# A minibinder against beta-phosphoglucomutase

The binder covers a loop and neighbouring helical surface on beta-phosphoglucomutase from Bacteroidota. All structures and binding outcomes here are computed predictions, and none comes from an assay.

Target sequence: MKFEEKAIIFDMDGTLVDNISYHEDSWILFLKEYGINIEPEHFVAHNHGTMNEMIVRFFGNDISREKIYDLGLKKEEAYQNLYRNHIKEVNGLTFFLQKLNQKQKKVGLATMGIPFSIDFILDGLNVKRFFQQITGGVEVVKGKPDPEIFLKTLDKLQIDRKDSIVVEDSIGGIKAALAAGIKVVGITTTHSKEELLDNGCFQVIDDYSHIEIA

Starting binder, 68 residues: MKIKIIKDLEEKMSPESLEKLLKLAEENVGKTVIFDYTDKKGKKKKIKAKFIEDLEGNVYTIYQDLPQ

Predicted structure:
Amino acid sequence: MKFEEKAIIFDMDGTLVDNISYHEDSWILFLKEYGINIEPEHFVAHNHGTMNEMIVRFFGNDISREKIYDLGLKKEEAYQNLYRNHIKEVNGLTFFLQKLNQKQKKVGLATMGIPFSIDFILDGLNVKRFFQQITGGVEVVKGKPDPEIFLKTLDKLQIDRKDSIVVEDSIGGIKAALAAGIKVVGITTTHSKEELLDNGCFQVIDDYSHIEIA
Amino acid sequence: MKIKIIKDLEEKMSPESLEKLLKLAEENVGKTVIFDYTDKKGKKKKIKAKFIEDLEGNVYTIYQDLPQ
């Protein structure tokens, strides 16, 4: 793959790290602790949106805003307990970020993650310094597949959508980026190359280890 | 619309109770219901069932056991 754009916006979960299974496992365990039974094979269909949207999806919309927040923190704690000792970058990420910096490209992060999740990953990988702008799930009203998070990140970077690409692993994230008018590189951590192309990615990578930067 | 019941419930519900649950799911998308059912051994059970729609319009059942 050859990267020629002026800016790149990364998703976090499934894109910087191959951690989607840890999130899914933590959701299933968390829901079970609250007596909520869901078939693991069915969970992936509902794994989208902000933390608040997900809590409301499983617990209902009749709970207080304070309880939604507290449940979100408890789910995040469960996830971090599972993943803490397994944090590992997608192959070649740090080297690619260093090359982007050397070529003075604009680098953003657009994630549904809450602040604790963002810090957990970026500190764990020691890559925070490479991201000039970070947009988290708490900064948007609607989560992916809504384009809001990518539009906000473009604005923060002060870059035109035509000069940017998004890197994404998820169908919801791909839809969000395309709705924002940004070209998408799919990464195969979660879905097959065929699925990513069928959903509108213009290129697909397995990792960051063979990317030329113009 | 495809309705998907959690395998655990499919395996333990009587056929009559399962038919009633499928009808409730079809009629109550996005809602929570209290549902009494009879298991395959004839015992009465109670659940709080929620019918969740995905982005493609498929409907899934999640549930919590309730005291009898």
């Amino acid at each position: 793959m050859k990267f020629e754009e002026k800016a790149i916006i990364f998703d976090m979960d499934g894109t910087l790290v191959d951690n989607i299974s840890y999130h899914e496992d933590s959701w299933i365990l968390f829901l079970k602790e609250y007596g909520i039974n869901i078939e693991p094979e069915h969970f992936v269909a509902h794994n989208h949106g902000t933390m608040n949207e997900m809590i409301v999806r499983f617990f209902g919309n009749d709970i207080s805003r304070e309880k939604i927040y507290d449940l979100g923190l408890k789910k995040e704690e469960a996830y971090q307990n599972l993943y803490r000792n397994h944090i590992k970058e997608v192959n070649g990420l740090t080297f690619f970020l260093q090359k982007l910096n050397q070529k003075q490209k604009k680098v953003g992060l657009a994630t549904m993650g809450i602040p604790f999740s963002i810090d957990f990953i970026l500190d764990g990988l020691n890559v925070k310094r490479f991201f000039q702008q970070i947009t988290g799930g708490v900064e948007v009203v609607k989560g992916k597949p809504d384009p809001e998070i990518f539009l906000k990140t473009l604005d923060k970077l002060q870059i035109d959508r035509k000069d940017s690409i998004v890197v994404e692993d998820s169908i919801g994230g791909i839809k969000a980026a395309l709705a924002a008018g940004i070209k998408v590189v799919g990464i195969t951590t979660t879905h097959s190359k065929e699925e990513l192309l069928d959903n509108g990615c213009f290129q697909v990578i397995d990792d960051y280890s063979h990317i030329e930067i113009a | 619309m495809k309705i998907k019941i959690i395998k655990d419930l499919e395996e333990k519900m009587s056929p009559e109770s399962l038919e009633k649950l499928l009808k409730l799911a079809e009629e109550n998308v996005g809602k929570t219901v209290i549902f009494d059912y009879t298991d395959k051994k004839g015992k009465k059970k109670k659940i709080k069932a929620k019918f969740i729609e995905d982005l493609e319009g498929n409907v899934y059942t999640i549930y919590q056991d309730l005291p009898q």

The binder's fourth strand runs along the target loop from Gly35 to Glu39, pairing backbones at Asn37. Nearby binder side chains meet the target's His42, Ala45, His46, Arg57 and Phe58. Each mutant is compared with its parent, the best design so far.

## The helical face

Our calculations indicate that I52D disfavors complex formation. In the parent, Ile52 on the third strand rests against target His46, Arg57 and Phe58. The mutant cannot be placed reliably, plausibly because a short, charged side chain suits this partly aromatic patch poorly. Ile52 stays.

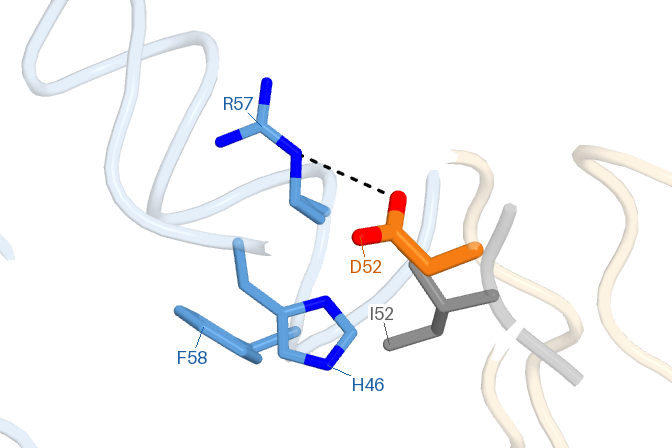
I52D beside target His46, Arg57 and Phe58, with the old side chain gray, the new one orange and target residues blue. Here and below, any dashes link polar atoms that lie close in one sampled model; the discussion ignores those that don't recur across predictions.

If K4Y is made, the binder is expected to bind about equally well. Lysine and tyrosine both lie against target His42 from the first strand, so the ring finds no new partner. Lys4 is retained.

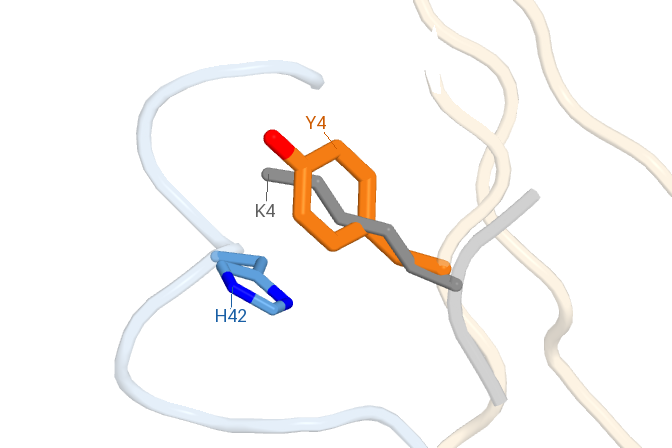
K4Y next to target His42.

## Along the Asn37 loop

Predicted binding after Y63R is stronger. Both residues pack against target Asn37 and hydrogen-bond to it through the backbone. The differences lie nearby: binder Asp65 gains hydrogen bonds to target Gly35 and Asn37, while binder Ile6 and Gln64 lose some packing on that loop. Better seating of the strand's end may explain the gain. Y63R is carried forward.

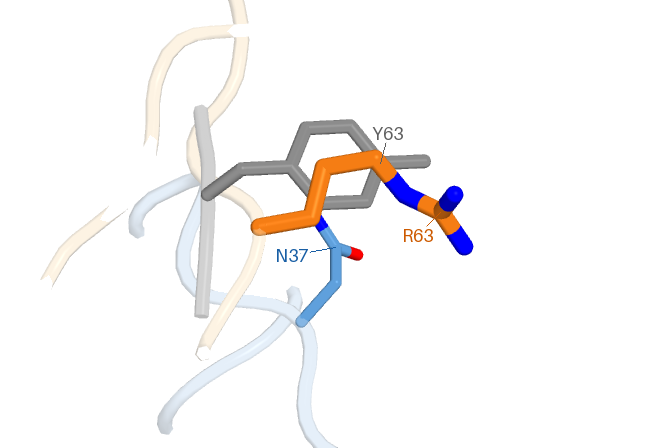
Y63R alongside target Asn37.

Together, the I6R and I62W substitutions greatly reduce predicted affinity. In the parent, loop residue Ile6 grazes target Glu39, and strand residue Ile62 sits against target Ile38 and Phe58. No dependable bound arrangement emerges for the mutant. Tryptophan may be too bulky here, but neither change is tested alone, and both are dropped.

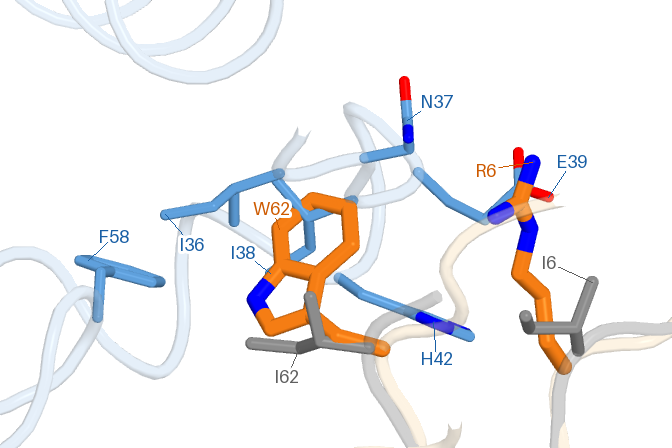
I62W and I6R laid onto the parent's pose, with target Ile36, Asn37, Ile38, Glu39, His42 and Phe58.

The Q64Y mutant's modelled affinity increases. Gln64, on the fourth strand, only skims the target, whereas tyrosine packs against target Ile36 and hydrogen-bonds to the backbone of Phe58. A ring tipped with a hydroxyl seems suited to both jobs. Binder Lys50 also gains a hydrogen bond to the target's Arg57 backbone, although Ile52 loses its packing on Phe58. This becomes the parent.

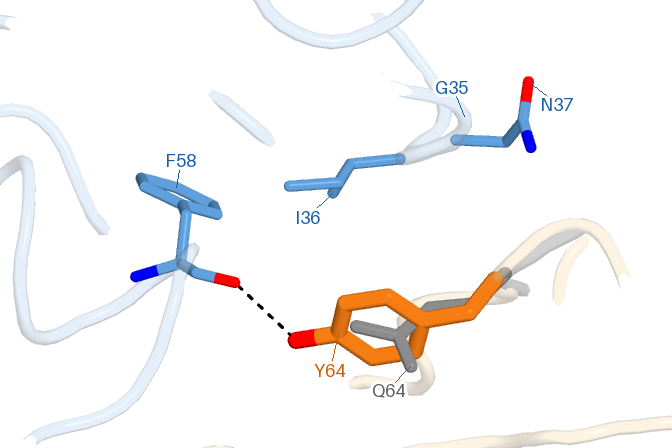
Q64Y among target Gly35, Ile36, Asn37 and Phe58.

From what the model says, I5V likely has no effect on binding. Either side chain in this binder loop scarcely reaches target His42. Neighbouring Ile6 regains contact with target Asn37 and Ile38 without evident benefit, and Ile5 stays.

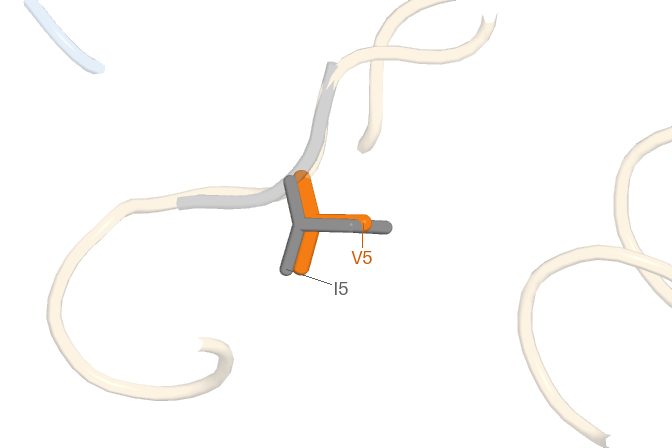
I5V, with no target residue near enough to draw.

Our calculations indicate that R63L is neutral toward complex formation. Leucine loses arginine's packing against target Asn37 but keeps the backbone hydrogen bonds, suggesting that a positive charge is unnecessary here. The parent keeps Arg63.

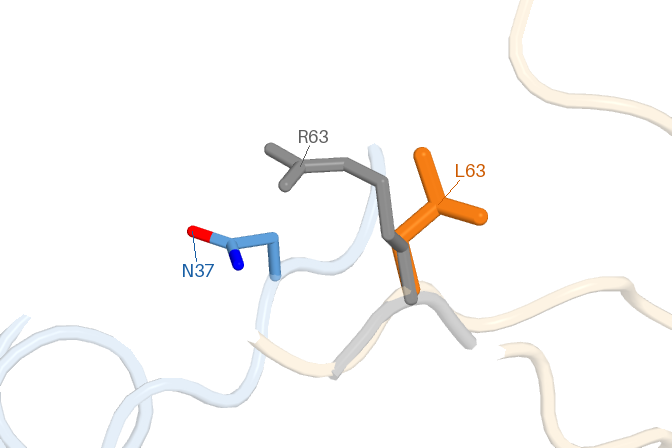
R63L beside target Asn37.

If R63K is made, the binder is predicted to bind worse. Lysine also keeps the backbone bonds and loses the packing on target Asn37, while binder Ile52 regains target Phe58. These contacts do not explain why lysine fares worse than leucine. The change is dropped.

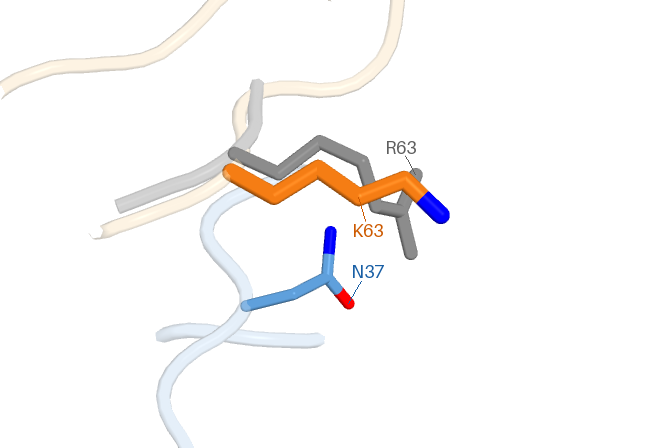
R63K beside target Asn37.

## Around Glu39, Gly35 and Phe58

Computed binding after I6M and I52L is stronger. Binder Ile6 packs only against target Glu39, whereas the longer, flexible methionine also covers Asn37 and Ile38. At binder position 52, leucine extends contact from target His46 to Arg57 and Phe58. The broader packing may outweigh a new close approach between binder Asp8 and target Glu39, both negative. The two changes are carried forward, their separate contributions unknown.

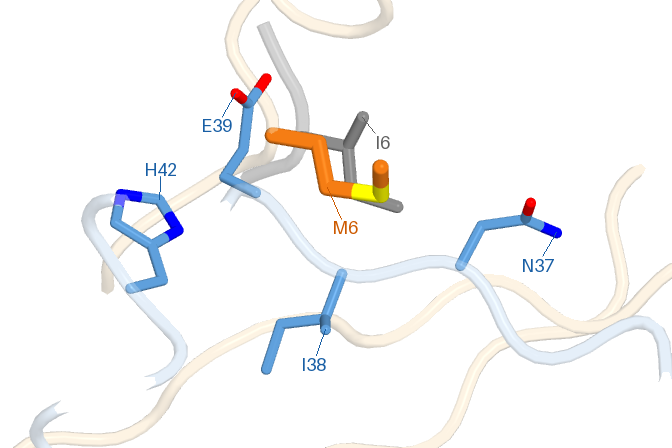
I6M with target Asn37, Ile38, Glu39 and His42.

The D65H substitution sharply reduces predicted affinity. In the loop after the fourth strand, histidine preserves aspartate's backbone pairing and packing with target Gly35 but loses the hydrogen bond to Asn37. Binder Arg63 also loses packing and a hydrogen bond there. The small carboxylate may therefore help organize this whole junction, and Asp65 stays.

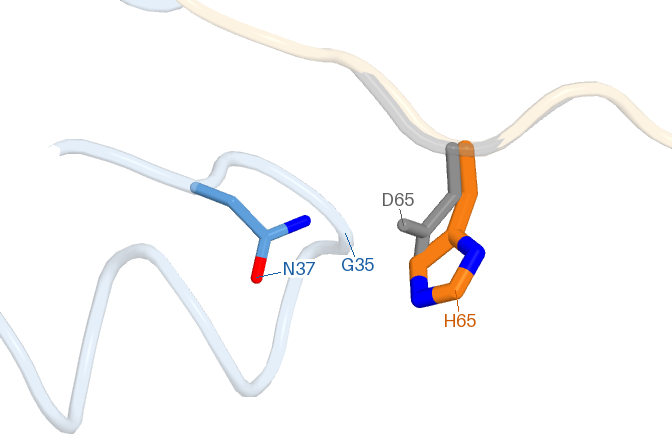
D65H near target Gly35 and Asn37.

The E53S mutant's modelled affinity is maintained. Glutamate and serine on the third strand both merely brush target His46, so there seems little to gain or lose. Glu53 remains.

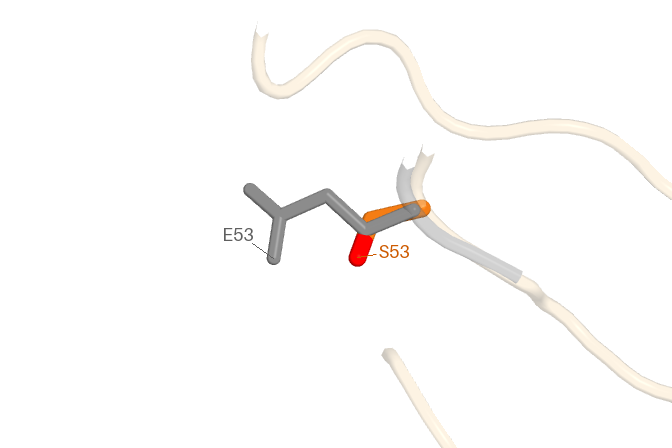
E53S, with no target residue within drawing distance.

From what the model says, Y64Q likely diminishes binding. Returning to glutamine gives up the packing on target Ile36 and the hydrogen bond to the Phe58 backbone, leaving only glancing contacts. This supports the earlier reading of Tyr64, which is retained.

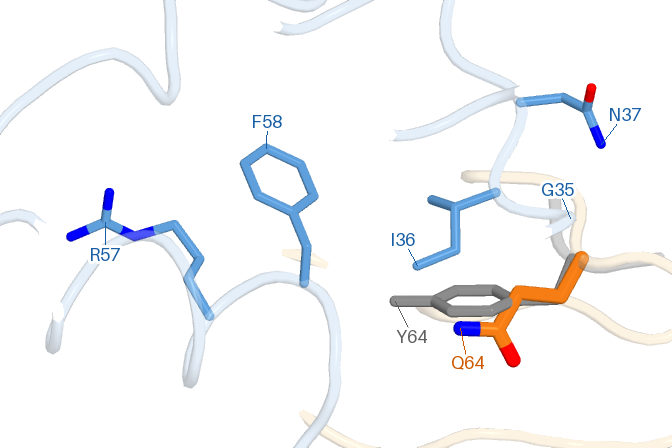
Y64Q among target Gly35, Ile36, Asn37, Arg57 and Phe58.

## Around His42 and Arg57

Our calculations indicate that Y60H favors complex formation. Tyr60, on the fourth strand, lies against target His42, Ala45 and His46. The smaller histidine keeps the latter two contacts and hydrogen-bonds to His42. Binder Met6 now reaches His42 too, and the backbone of binder Asp8 bonds to target Glu39. A compact polar ring may let the surfaces fit more closely. Y60H joins the parent.

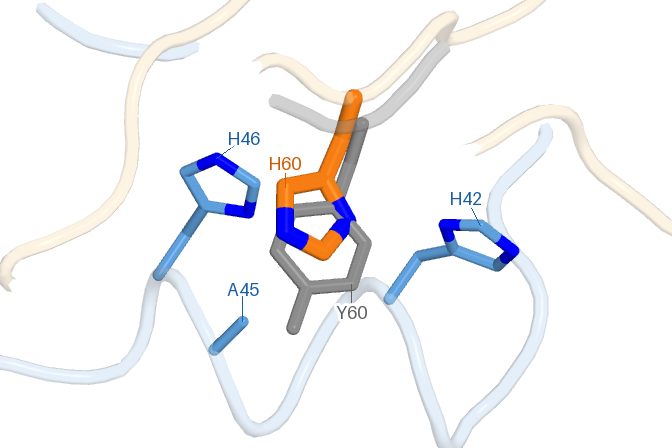
Y60H against target His42, Ala45 and His46.

If I5E and D65N are made together, the binder is expected to bind far worse. Unlike the peripheral Ile5, Glu5 packs against target Glu39 and His42 and hydrogen-bonds to the latter, but it brings negative charge close to Glu39. Binder Met6 loses its hold on the target loop, although binder His60 and Ile62 gain contacts. Asn65 keeps aspartate's contacts without its charge. Repulsion, lost packing or the missing charge could each contribute, and neither change is kept.

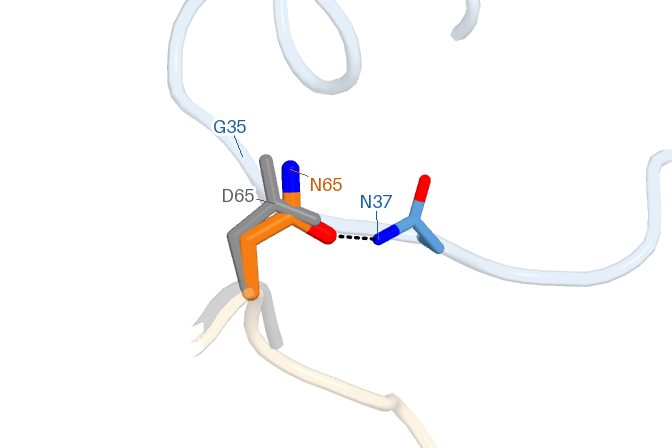
D65N near target Gly35 and Asn37.

Predicted binding after K50R is about the same. Both long, basic side chains reach from the third strand to hydrogen-bond with the backbone of target Arg57, and they appear interchangeable. Lys50 stays.

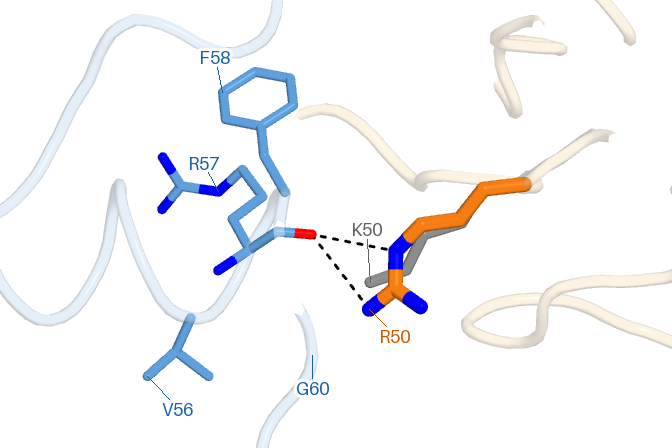
K50R with target Val56, Arg57, Phe58 and Gly60.

## The whole interface

The best design carries I6M, I52L, Y60H, Y63R and Q64Y. It is predicted to bind far better than the starting binder, with a confidently modelled interface.

Final binder: MKIKIMKDLEEKMSPESLEKLLKLAEENVGKTVIFDYTDKKGKKKKIKAKFLEDLEGNVHTIRYDLPQ

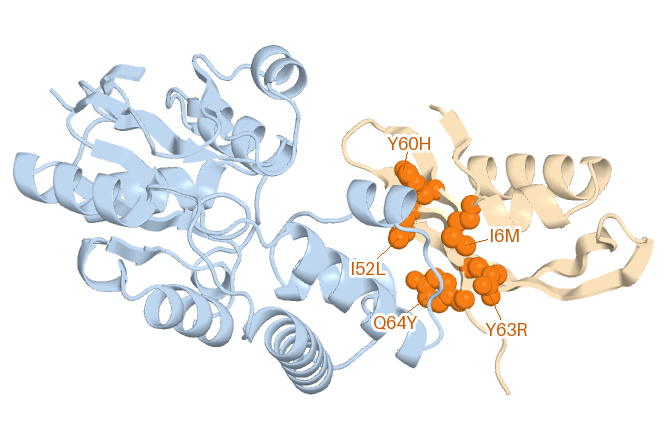
The final complex, with the target pale blue, the binder pale orange and side chains that differ from the start as orange spheres.

The predictions favor a binder strand paired with the target loop at Asn37, followed by Asp65 bonding to target Gly35 and Asn37. On that strand, they prefer histidine at 60 for target His42, and tyrosine at 64 to span target Ile36 and the Phe58 backbone. At 63, arginine or leucine does better than lysine or tyrosine. Nonpolar Met6 and Leu52, favored as a pair, cover the loop and helical patch, while Ile62 meets target Ile38. Lysine or arginine serves at 50, and binder positions 4, 5 and 53 tolerate the single changes tried.

The predictions argue against aspartate at 52, glutamine at 64 and especially histidine at 65. They also strongly disfavor I6R with I62W and I5E with D65N, which suggests caution with bulk near target Ile38 and added negative charge beside target Glu39.